Tuning a nanobody against a Priestia helix-turn-helix protein

The target was a helix-turn-helix domain-containing protein from Priestia: MFTKPRSKFGRFIDKNGYTQKEISDISKLGKNTVTRLCSDQHYRPRGDTLKKIIILLKKIDKSYKADDFFDI

The starting nanobody, numbered sequentially rather than by an antibody scheme, was: ELQLVESGGGLVQAGGSLTVSCAASGFTISIFVTGWSRQAPGKERELVAYITISGSTNYEDTVKGRFTISRDNAKNTLYLQMNSLKPEDTAMYYCARARNRSLTDFYWGQGTQVTVSG

A model of the two together, with the target as the first chain:
């Protein structure tokens, strides 16, 4: 359970009713990476992490893009 | 775009069985709570069954033991197997995807009619 601070991605995940464990399981990202994605608004995911985020977002809604959430 | 398309409804005799299906597109069914609602003439829509992200199932009391919800993740499709059907099961059946974890807001499809004759 997270109250503060929350990134844009963190607030989106909360709004959709997911726990961070569920996100880790769905995305195949590690627990520490998911925590950072949800709490650090300045984190700029790259490489394999970014690919997994894009796959996750498309599972939620095919219209979403990574730049909806991150400054990339 | 998000779509839920129900099929498999029809006329069936009391005591009979029927399976309704829901093809989902625009999202992955297994990462949402999904389910089936029904609405009989003059009645409010009621959630009769749902399946959680982890795969746990829940049923409204009047359908427990008679209805089985399942999903096929490879086909992105939700099913409701209805056995021992009764005339009071007559309704429009809607596939539903939850919009919140409290299960108070849903996306719905167009519905498929199930009619149970006595």
């Amino acid at each position: 359970m997270f109250t503060k601070p929350r990134s844009k991605f963190g607030r989106f995940i909360d709004k959709n009713g997911y726990t961070q464990k569920e996100i880790s399981d769905i995305s195949k990202l590690g627990k520490n990476t998911v925590t950072r994605l949800c709490s650090d608004q300045h984190y700029r995911p790259r490489g394999d992490t970014l690919k997994k985020i894009i796959i996750l977002l498309k599972k939620i809604d095919k219209s979403y893009k990574a730049d909806d959430f991150f400054d990339i | 775009e998000l779509q839920l398309v129900e099929s498999g409804g029809g006329l069936v005799q009391a005591g009979g069985s029927l399976t309704v299906s829901c093809a989902a597109s625009g999202f992955t069914i297994s990462i949402f709570v999904t389910g089936w609602s029904r609405q009989a003439p003059g009645k409010e829509r009621e959630l009769v069954a749902y399946i959680t992200i982890s795969g746990s199932t829940n049923y409204e009391d009047t359908v427990k033991g008679r209805f089985t919800i399942s999903r096929d993740n490879a086909k992105n499709t939700l099913y409701l197997q209805m056995n021992s059907l009764k005339p009071e099961d007559t309704a429009m059946y809607y596939c539903a995807r939850a919009r919140n974890r409290s299960l108070t807001d849903f996306y719905w499809g167009q519905g498929t009619q199930v009619t149970v004759s006595g």

Every structure here was computed, and every verdict on binding was derived from those models rather than measured.

The first variant was F27→L/I31→L/I53→L. In the binder's CDR1, F27 grazed target K59 and I60, while I31 rested against target I26, K59 and I60 and made a backbone hydrogen bond to target Y18. In CDR2, I53 lay against that same tyrosine. Against the starting design, the incumbent, this variant lost on predicted affinity. It could not be placed reliably on the target. Since all three positions stayed hydrophobic, shape may have mattered more than oiliness.

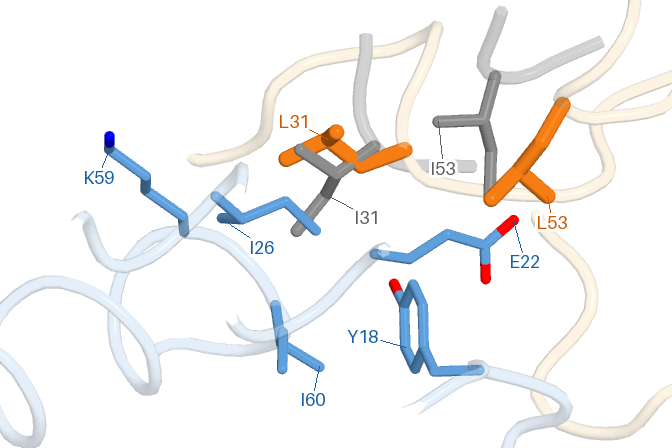
Binder I31→L and I53→L near target Y18, I26, K59 and I60, with old side chains in gray, new ones in orange and target residues in blue. These views use one predicted model apiece and draw its polar contacts as dashes; only those that persist from model to model count as bonds in the text.

Next came G26→Y/R101→Y. Binder G26 shared a backbone hydrogen bond with the main chain of target K62. In CDR3, R101 lay on target G17, hydrogen-bonded to its backbone and formed a salt bridge with target E22. This binder was predicted to bind more weakly than the incumbent, and had no dependable bound position. Lost charge and added aromatic bulk were both plausible causes.

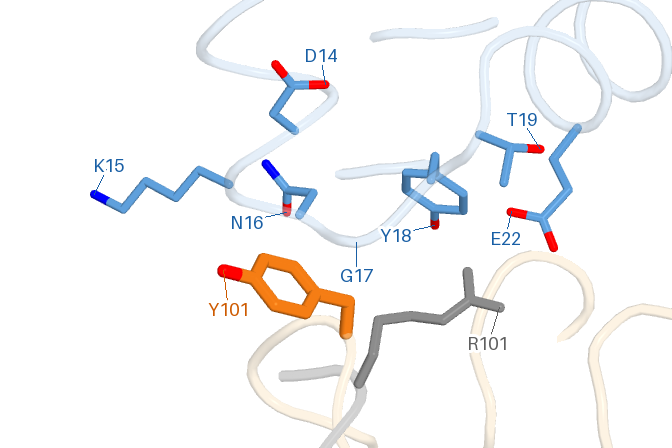
Binder R101→Y beside target N16, G17, Y18 and E22.

I31→Y/R101→S replaced the isoleucine facing target I26, K59 and I60 and the arginine engaging target G17 and E22. With these substitutions, the complex was expected to form less readily. No trustworthy arrangement emerged. Tyrosine may have been too large for the first site, or serine too short for the second.

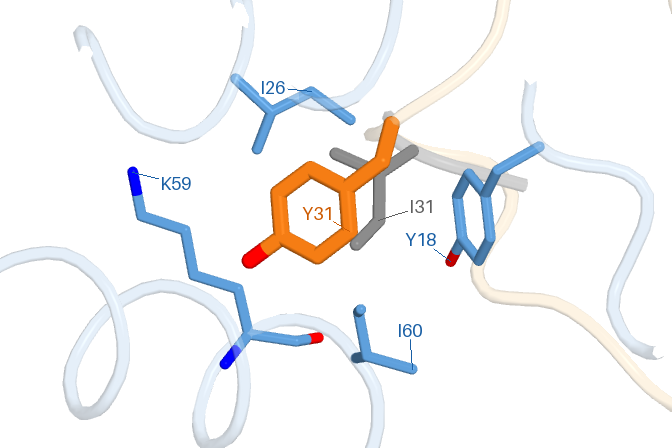
Binder I31→Y among target Y18, I26, K59 and I60.

I31→L/I53→V/R101→S changed those two binder positions along with the isoleucine resting on target Y18. The variant lost to the incumbent on computed affinity. Its placement was uncertain, and with three contacting residues altered, none could be singled out.

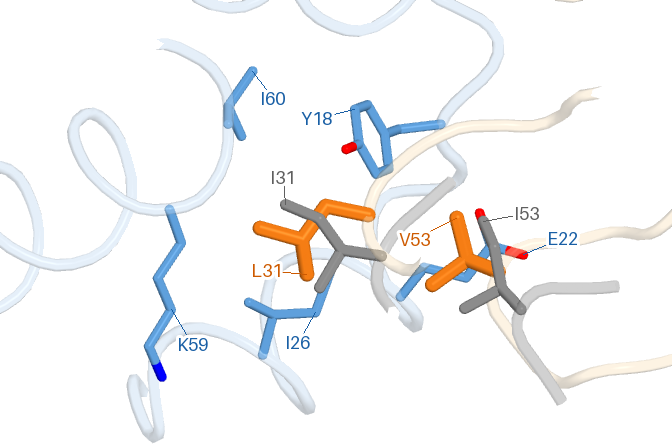
Binder I31→L and I53→V with target Y18, E22, I26, K59 and I60.

I31→F altered only the side chain facing target I26, K59 and I60. This binder was modelled as binding more weakly than the incumbent, with no settled position on the target. Phenylalanine is hydrophobic, like the two target isoleucines and the lysine's carbon stem, so the likely trouble was the size or shape of its ring.

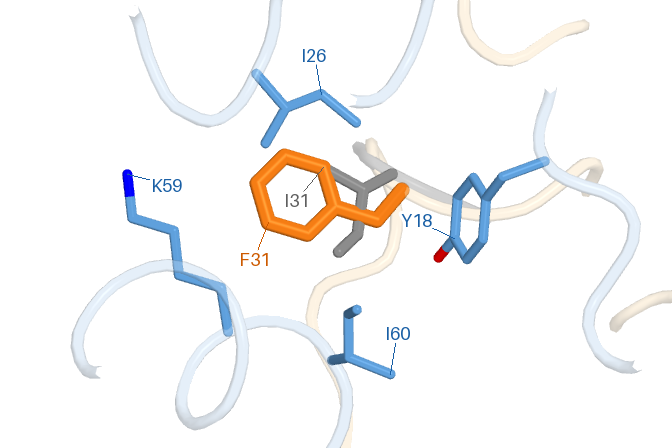
Binder I31→F facing target Y18, I26, K59 and I60.

T52→N changed a CDR2 residue that had no consistent contact with the target. The complex was predicted to form about as readily as before, and the starting design remained the incumbent. Asparagine found no lasting partner either, which probably explained the indifference.

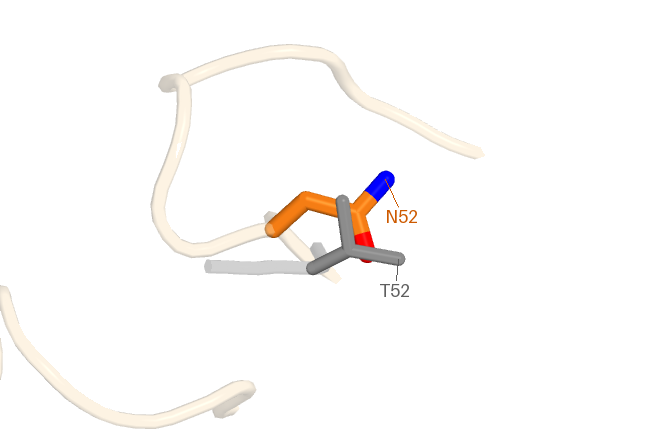
Binder T52→N, with no target residue near enough to draw.

I31→V/R101→K changed the residue lying on target I26, K59 and I60 and the one reaching target G17 and E22. This variant won on predicted affinity and became the incumbent. Binder V31 kept the isoleucine's partners, including the backbone hydrogen bond to target Y18. Binder K101 kept both interactions with target G17 but lacked the salt bridge. Valine is branched at the beta carbon like isoleucine and one carbon smaller, so it may have fitted more comfortably. However, no new contact explained the gain, and neither substitution was tested alone.

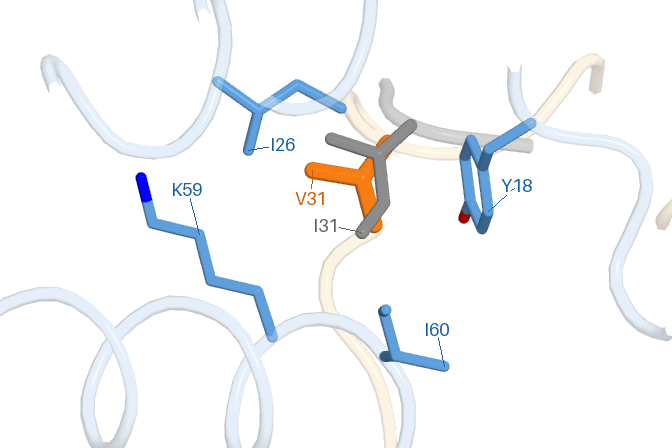
Binder I31→V against target Y18, I26, K59 and I60.

I53→V removed one carbon from the binder side chain resting on target Y18. This binder was predicted to bind far more weakly than the incumbent and could no longer be positioned with confidence. The full reach of isoleucine was apparently needed here.

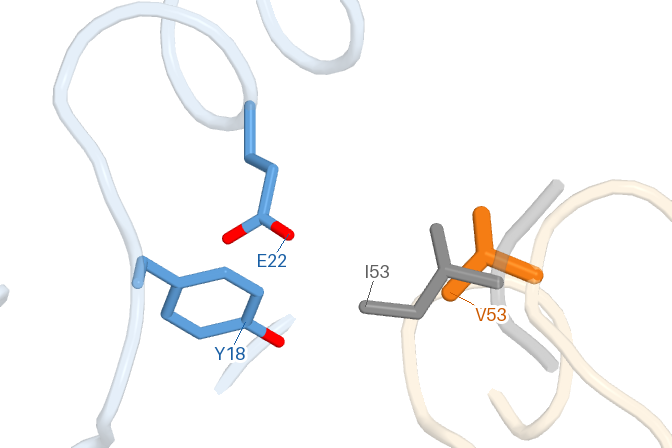
Binder I53→V near target Y18 and E22.

In T28→N/V31→L/L103→G, the outgoing threonine lay against target K59 and was hydrogen-bonded to it, backbone to backbone. Binder V31 occupied the hydrophobic patch around target I60, while L103 had no regular partner. The complex was expected to form far less readily, and its geometry was unresolved. Every variant with leucine at binder position 31 had now lost, suggesting a poor fit, although leucine had never been introduced alone.

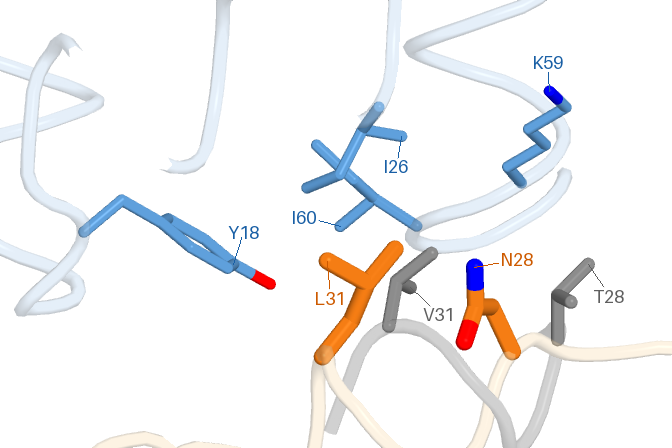
Binder V31→L and T28→N with target Y18, I26, K59 and I60.

G26→Y/F27→I/T28→W rewrote a stretch of CDR1 whose outer residues bonded to the backbone of target K62 and K59 and whose middle residue made only glancing contact. Against the incumbent, it lost heavily on modelled affinity. No credible binding mode was found. Two large rings might have kept the backbones from meeting, though the central substitution could also have contributed.

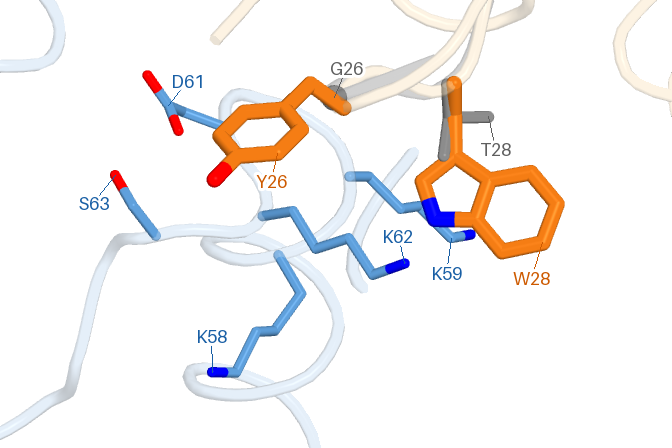
Binder T28→W and G26→Y, overlaid on the earlier design's pose, near target K58, K59, D61 and K62.

G26→Q gave a side chain to the binder residue paired with the backbone of target K62. This binder was predicted to bind more strongly than the incumbent and replaced it. Q26 kept the hydrogen bond and showed no additional contact at this stage, so the contacts left the gain unexplained. Replacing a flexible glycine may have steadied the loop.

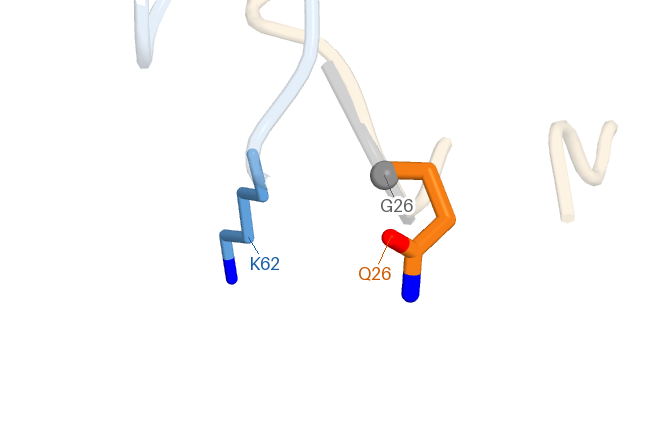
Binder G26→Q beside target K62.

F32→V removed a CDR1 ring that leaned on target I60. The complex was expected to form more readily, and the substitution was carried forward. V32 only brushed target Y18, but contacts shifted elsewhere: binder framework residue L2 now met target D61, and R97 in CDR3 hydrogen-bonded to the backbone of target I60. Meanwhile, binder I53 lost a contact it had by then made with target I26, and K101 lost its hydrogen bond to target G17. The smaller side chain probably let the nanobody settle differently, with a net benefit.

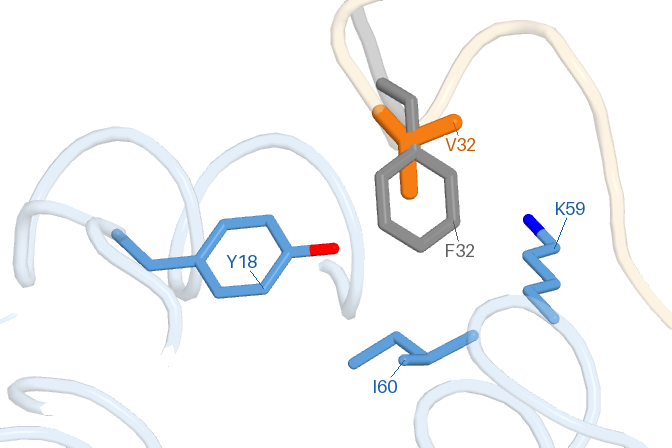
Binder F32→V with target Y18, K59 and I60.

F27→W/V33→T/K101→R followed. Binder F27 skimmed target K59, I60 and D61, V33 had no persistent contact, and K101 lay on target G17. The variant won on computed affinity and became the incumbent. W27 remained a light contact, now extending to target K58, and T33 stayed out of the interface. R101 restored the hydrogen bond to target G17 and the salt bridge with target E22, which binder I53 now touched too. Arginine's broad, charged tip offered the most visible explanation, but the gain belonged to the three substitutions together.

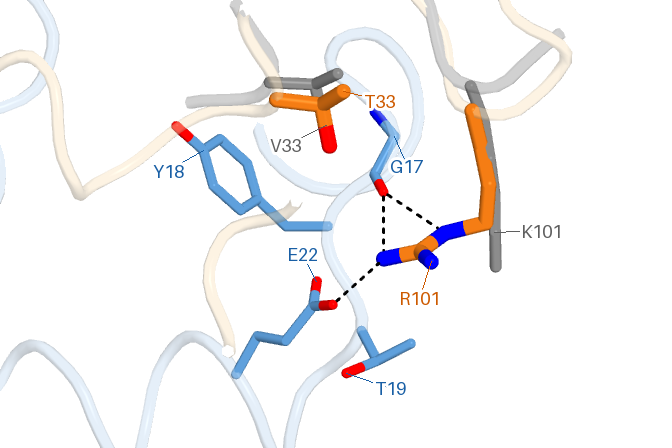
Binder K101→R and V33→T with target G17, Y18, T19 and E22.

V31→P replaced the valine that sat on target I26, K59 and I60 and made a backbone hydrogen bond to target Y18. This binder was predicted to bind far more weakly than the incumbent, and no reliable complex was obtained. Proline is close to valine in size, but it lacks an amide hydrogen and constrains the main chain, so it probably disturbed that bond or the loop presenting it.

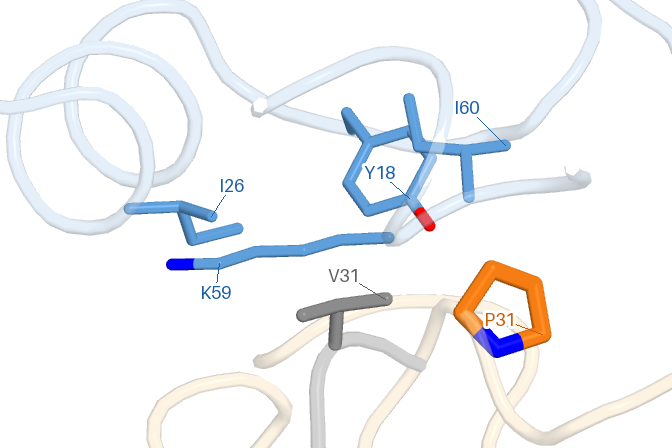
Binder V31→P near target Y18, I26, K59 and I60.

Q26→E/T28→D/I53→W changed the two CDR1 residues that both touched and hydrogen-bonded to target K62 and K59, respectively, plus the isoleucine now spanning target Y18, E22 and I26. The complex was expected to form far less readily. Binder E26 and D28 preserved the existing contacts without gaining salt bridges to the lysines. W53 kept target E22 and I26 but lost Y18. That loss was a plausible cause, although a cost from the new negative charges could not be excluded.

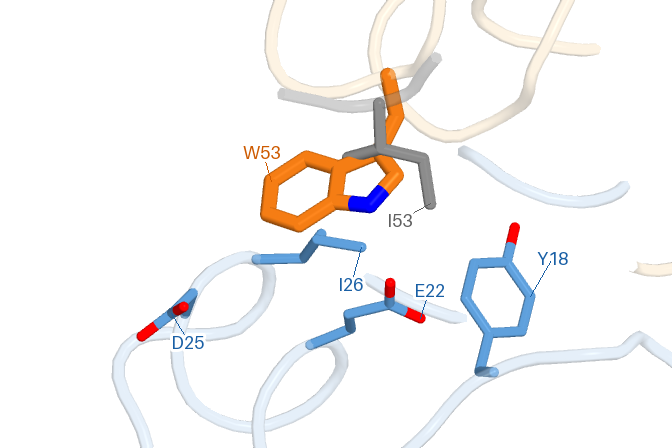
Binder I53→W beside target Y18, E22, D25 and I26.

Q26→V replaced only the glutamine that lay along target K62 and bonded to its backbone. Against the incumbent, this variant lost by a wide margin on predicted affinity. Valine retained both interactions, so the contacts did not account for the drop. Its beta branch might have strained a loop conformation open to glycine and glutamine.

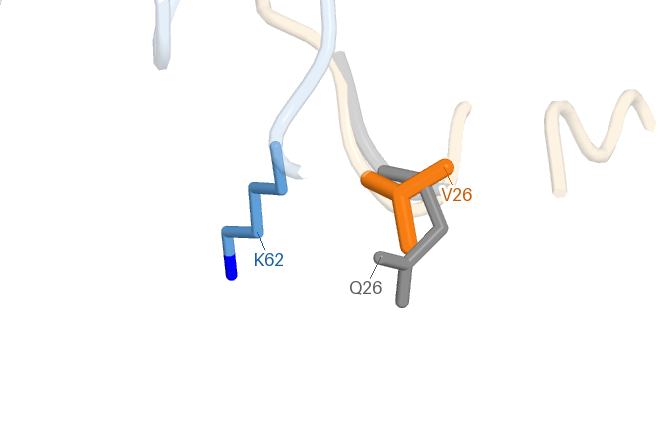
Binder Q26→V next to target K62.

R99→N/R101→E altered two CDR3 arginines, the first grazing target K15 and N16 and the second engaging target G17 and E22. This binder was modelled as binding far more weakly than the incumbent. N99 kept the same faint contacts, while E101 still lay on target G17 but lost the hydrogen bond and salt bridge. Placing a negative charge near target E22 was the likeliest cause, though it was not tested separately.

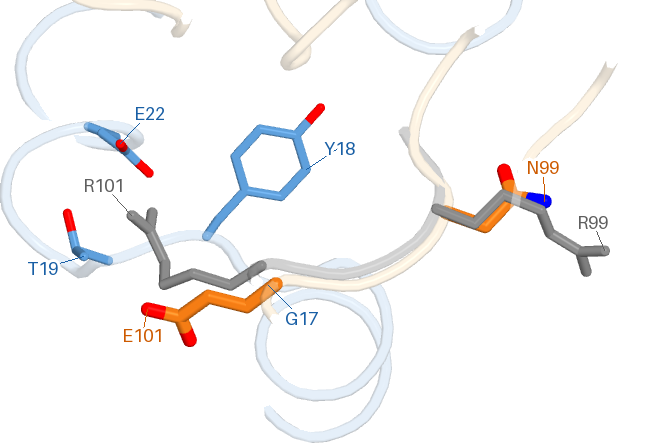
Binder R101→E and R99→N with target G17, Y18, T19 and E22.

I53→F put a ring in place of the isoleucine touching target Y18, E22 and I26. The complex was predicted to form far less readily. Like tryptophan, phenylalanine kept target E22 and I26 and gave up Y18. Since the smaller valine had also fared badly, the site seemed to need isoleucine's particular length and shape.

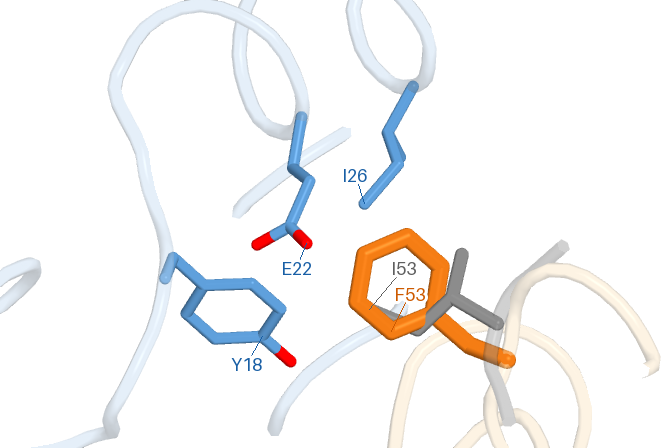
Binder I53→F among target Y18, E22 and I26.

V31→Y/I53→N changed two binder residues that each contacted target Y18 and I26, with the valine also on target K59 and I60 and the isoleucine on target E22. The variant fell far behind the incumbent on computed affinity, and its position on the target was uncertain. Crowding by tyrosine and lost hydrophobic contact from asparagine were both consistent with earlier results.

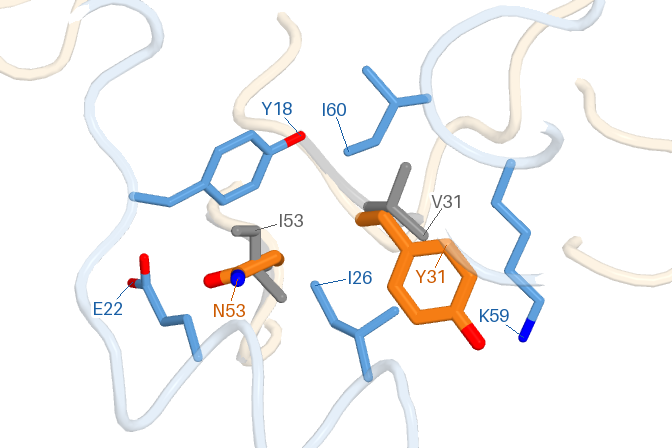
Binder V31→Y and I53→N, overlaid on the earlier design's pose, with target Y18, E22, I26, K59 and I60.

The best design overall carried G26→Q/F27→W/I31→V/F32→V/V33→T, with position 101 back at its original arginine. It was predicted to bind far better than the starting nanobody, through a confidently modelled interface. Its sequence was: ELQLVESGGGLVQAGGSLTVSCAASQWTISVVTTGWSRQAPGKERELVAYITISGSTNYEDTVKGRFTISRDNAKNTLYLQMNSLKPEDTAMYYCARARNRSLTDFYWGQGTQVTVSG

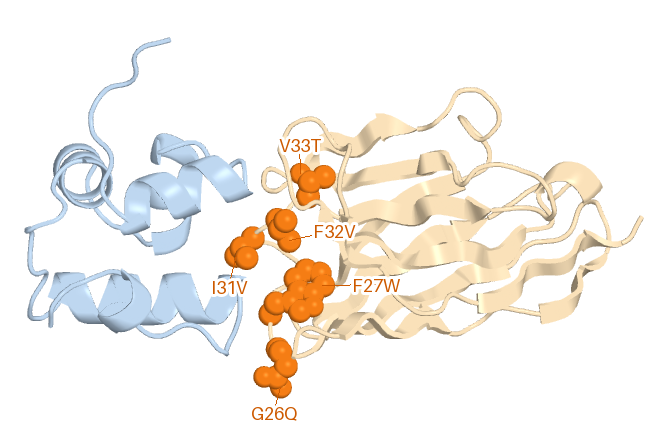
The whole final complex, with the target in pale blue, the binder in pale orange and side chains that differ from the start as orange spheres.

The predictions favored two closely fitted aliphatic side chains on the binder. Position 31, on target I26, K59 and I60, suited a compact beta-branched residue, valine in the best design, with its backbone free to bond to target Y18. Position 53 suited isoleucine, spanning target Y18, E22 and I26. Variants with aromatic rings at either position, leucine or proline at 31, or valine at 53 all ranked lower.

Around these, the models favored hydrogen bonds to the target's backbone: from the main chain of binder Q26 and T28 to target K62 and K59, and from binder R97 and R101 to target I60 and G17. Glutamine was preferred to glycine or valine at binder position 26, and the small valine at 32 was preferred to phenylalanine, apparently letting binder L2 and R97 reach the target. At binder position 101, the predictions favored a long, positively charged side chain near target E22 and argued against an acidic one.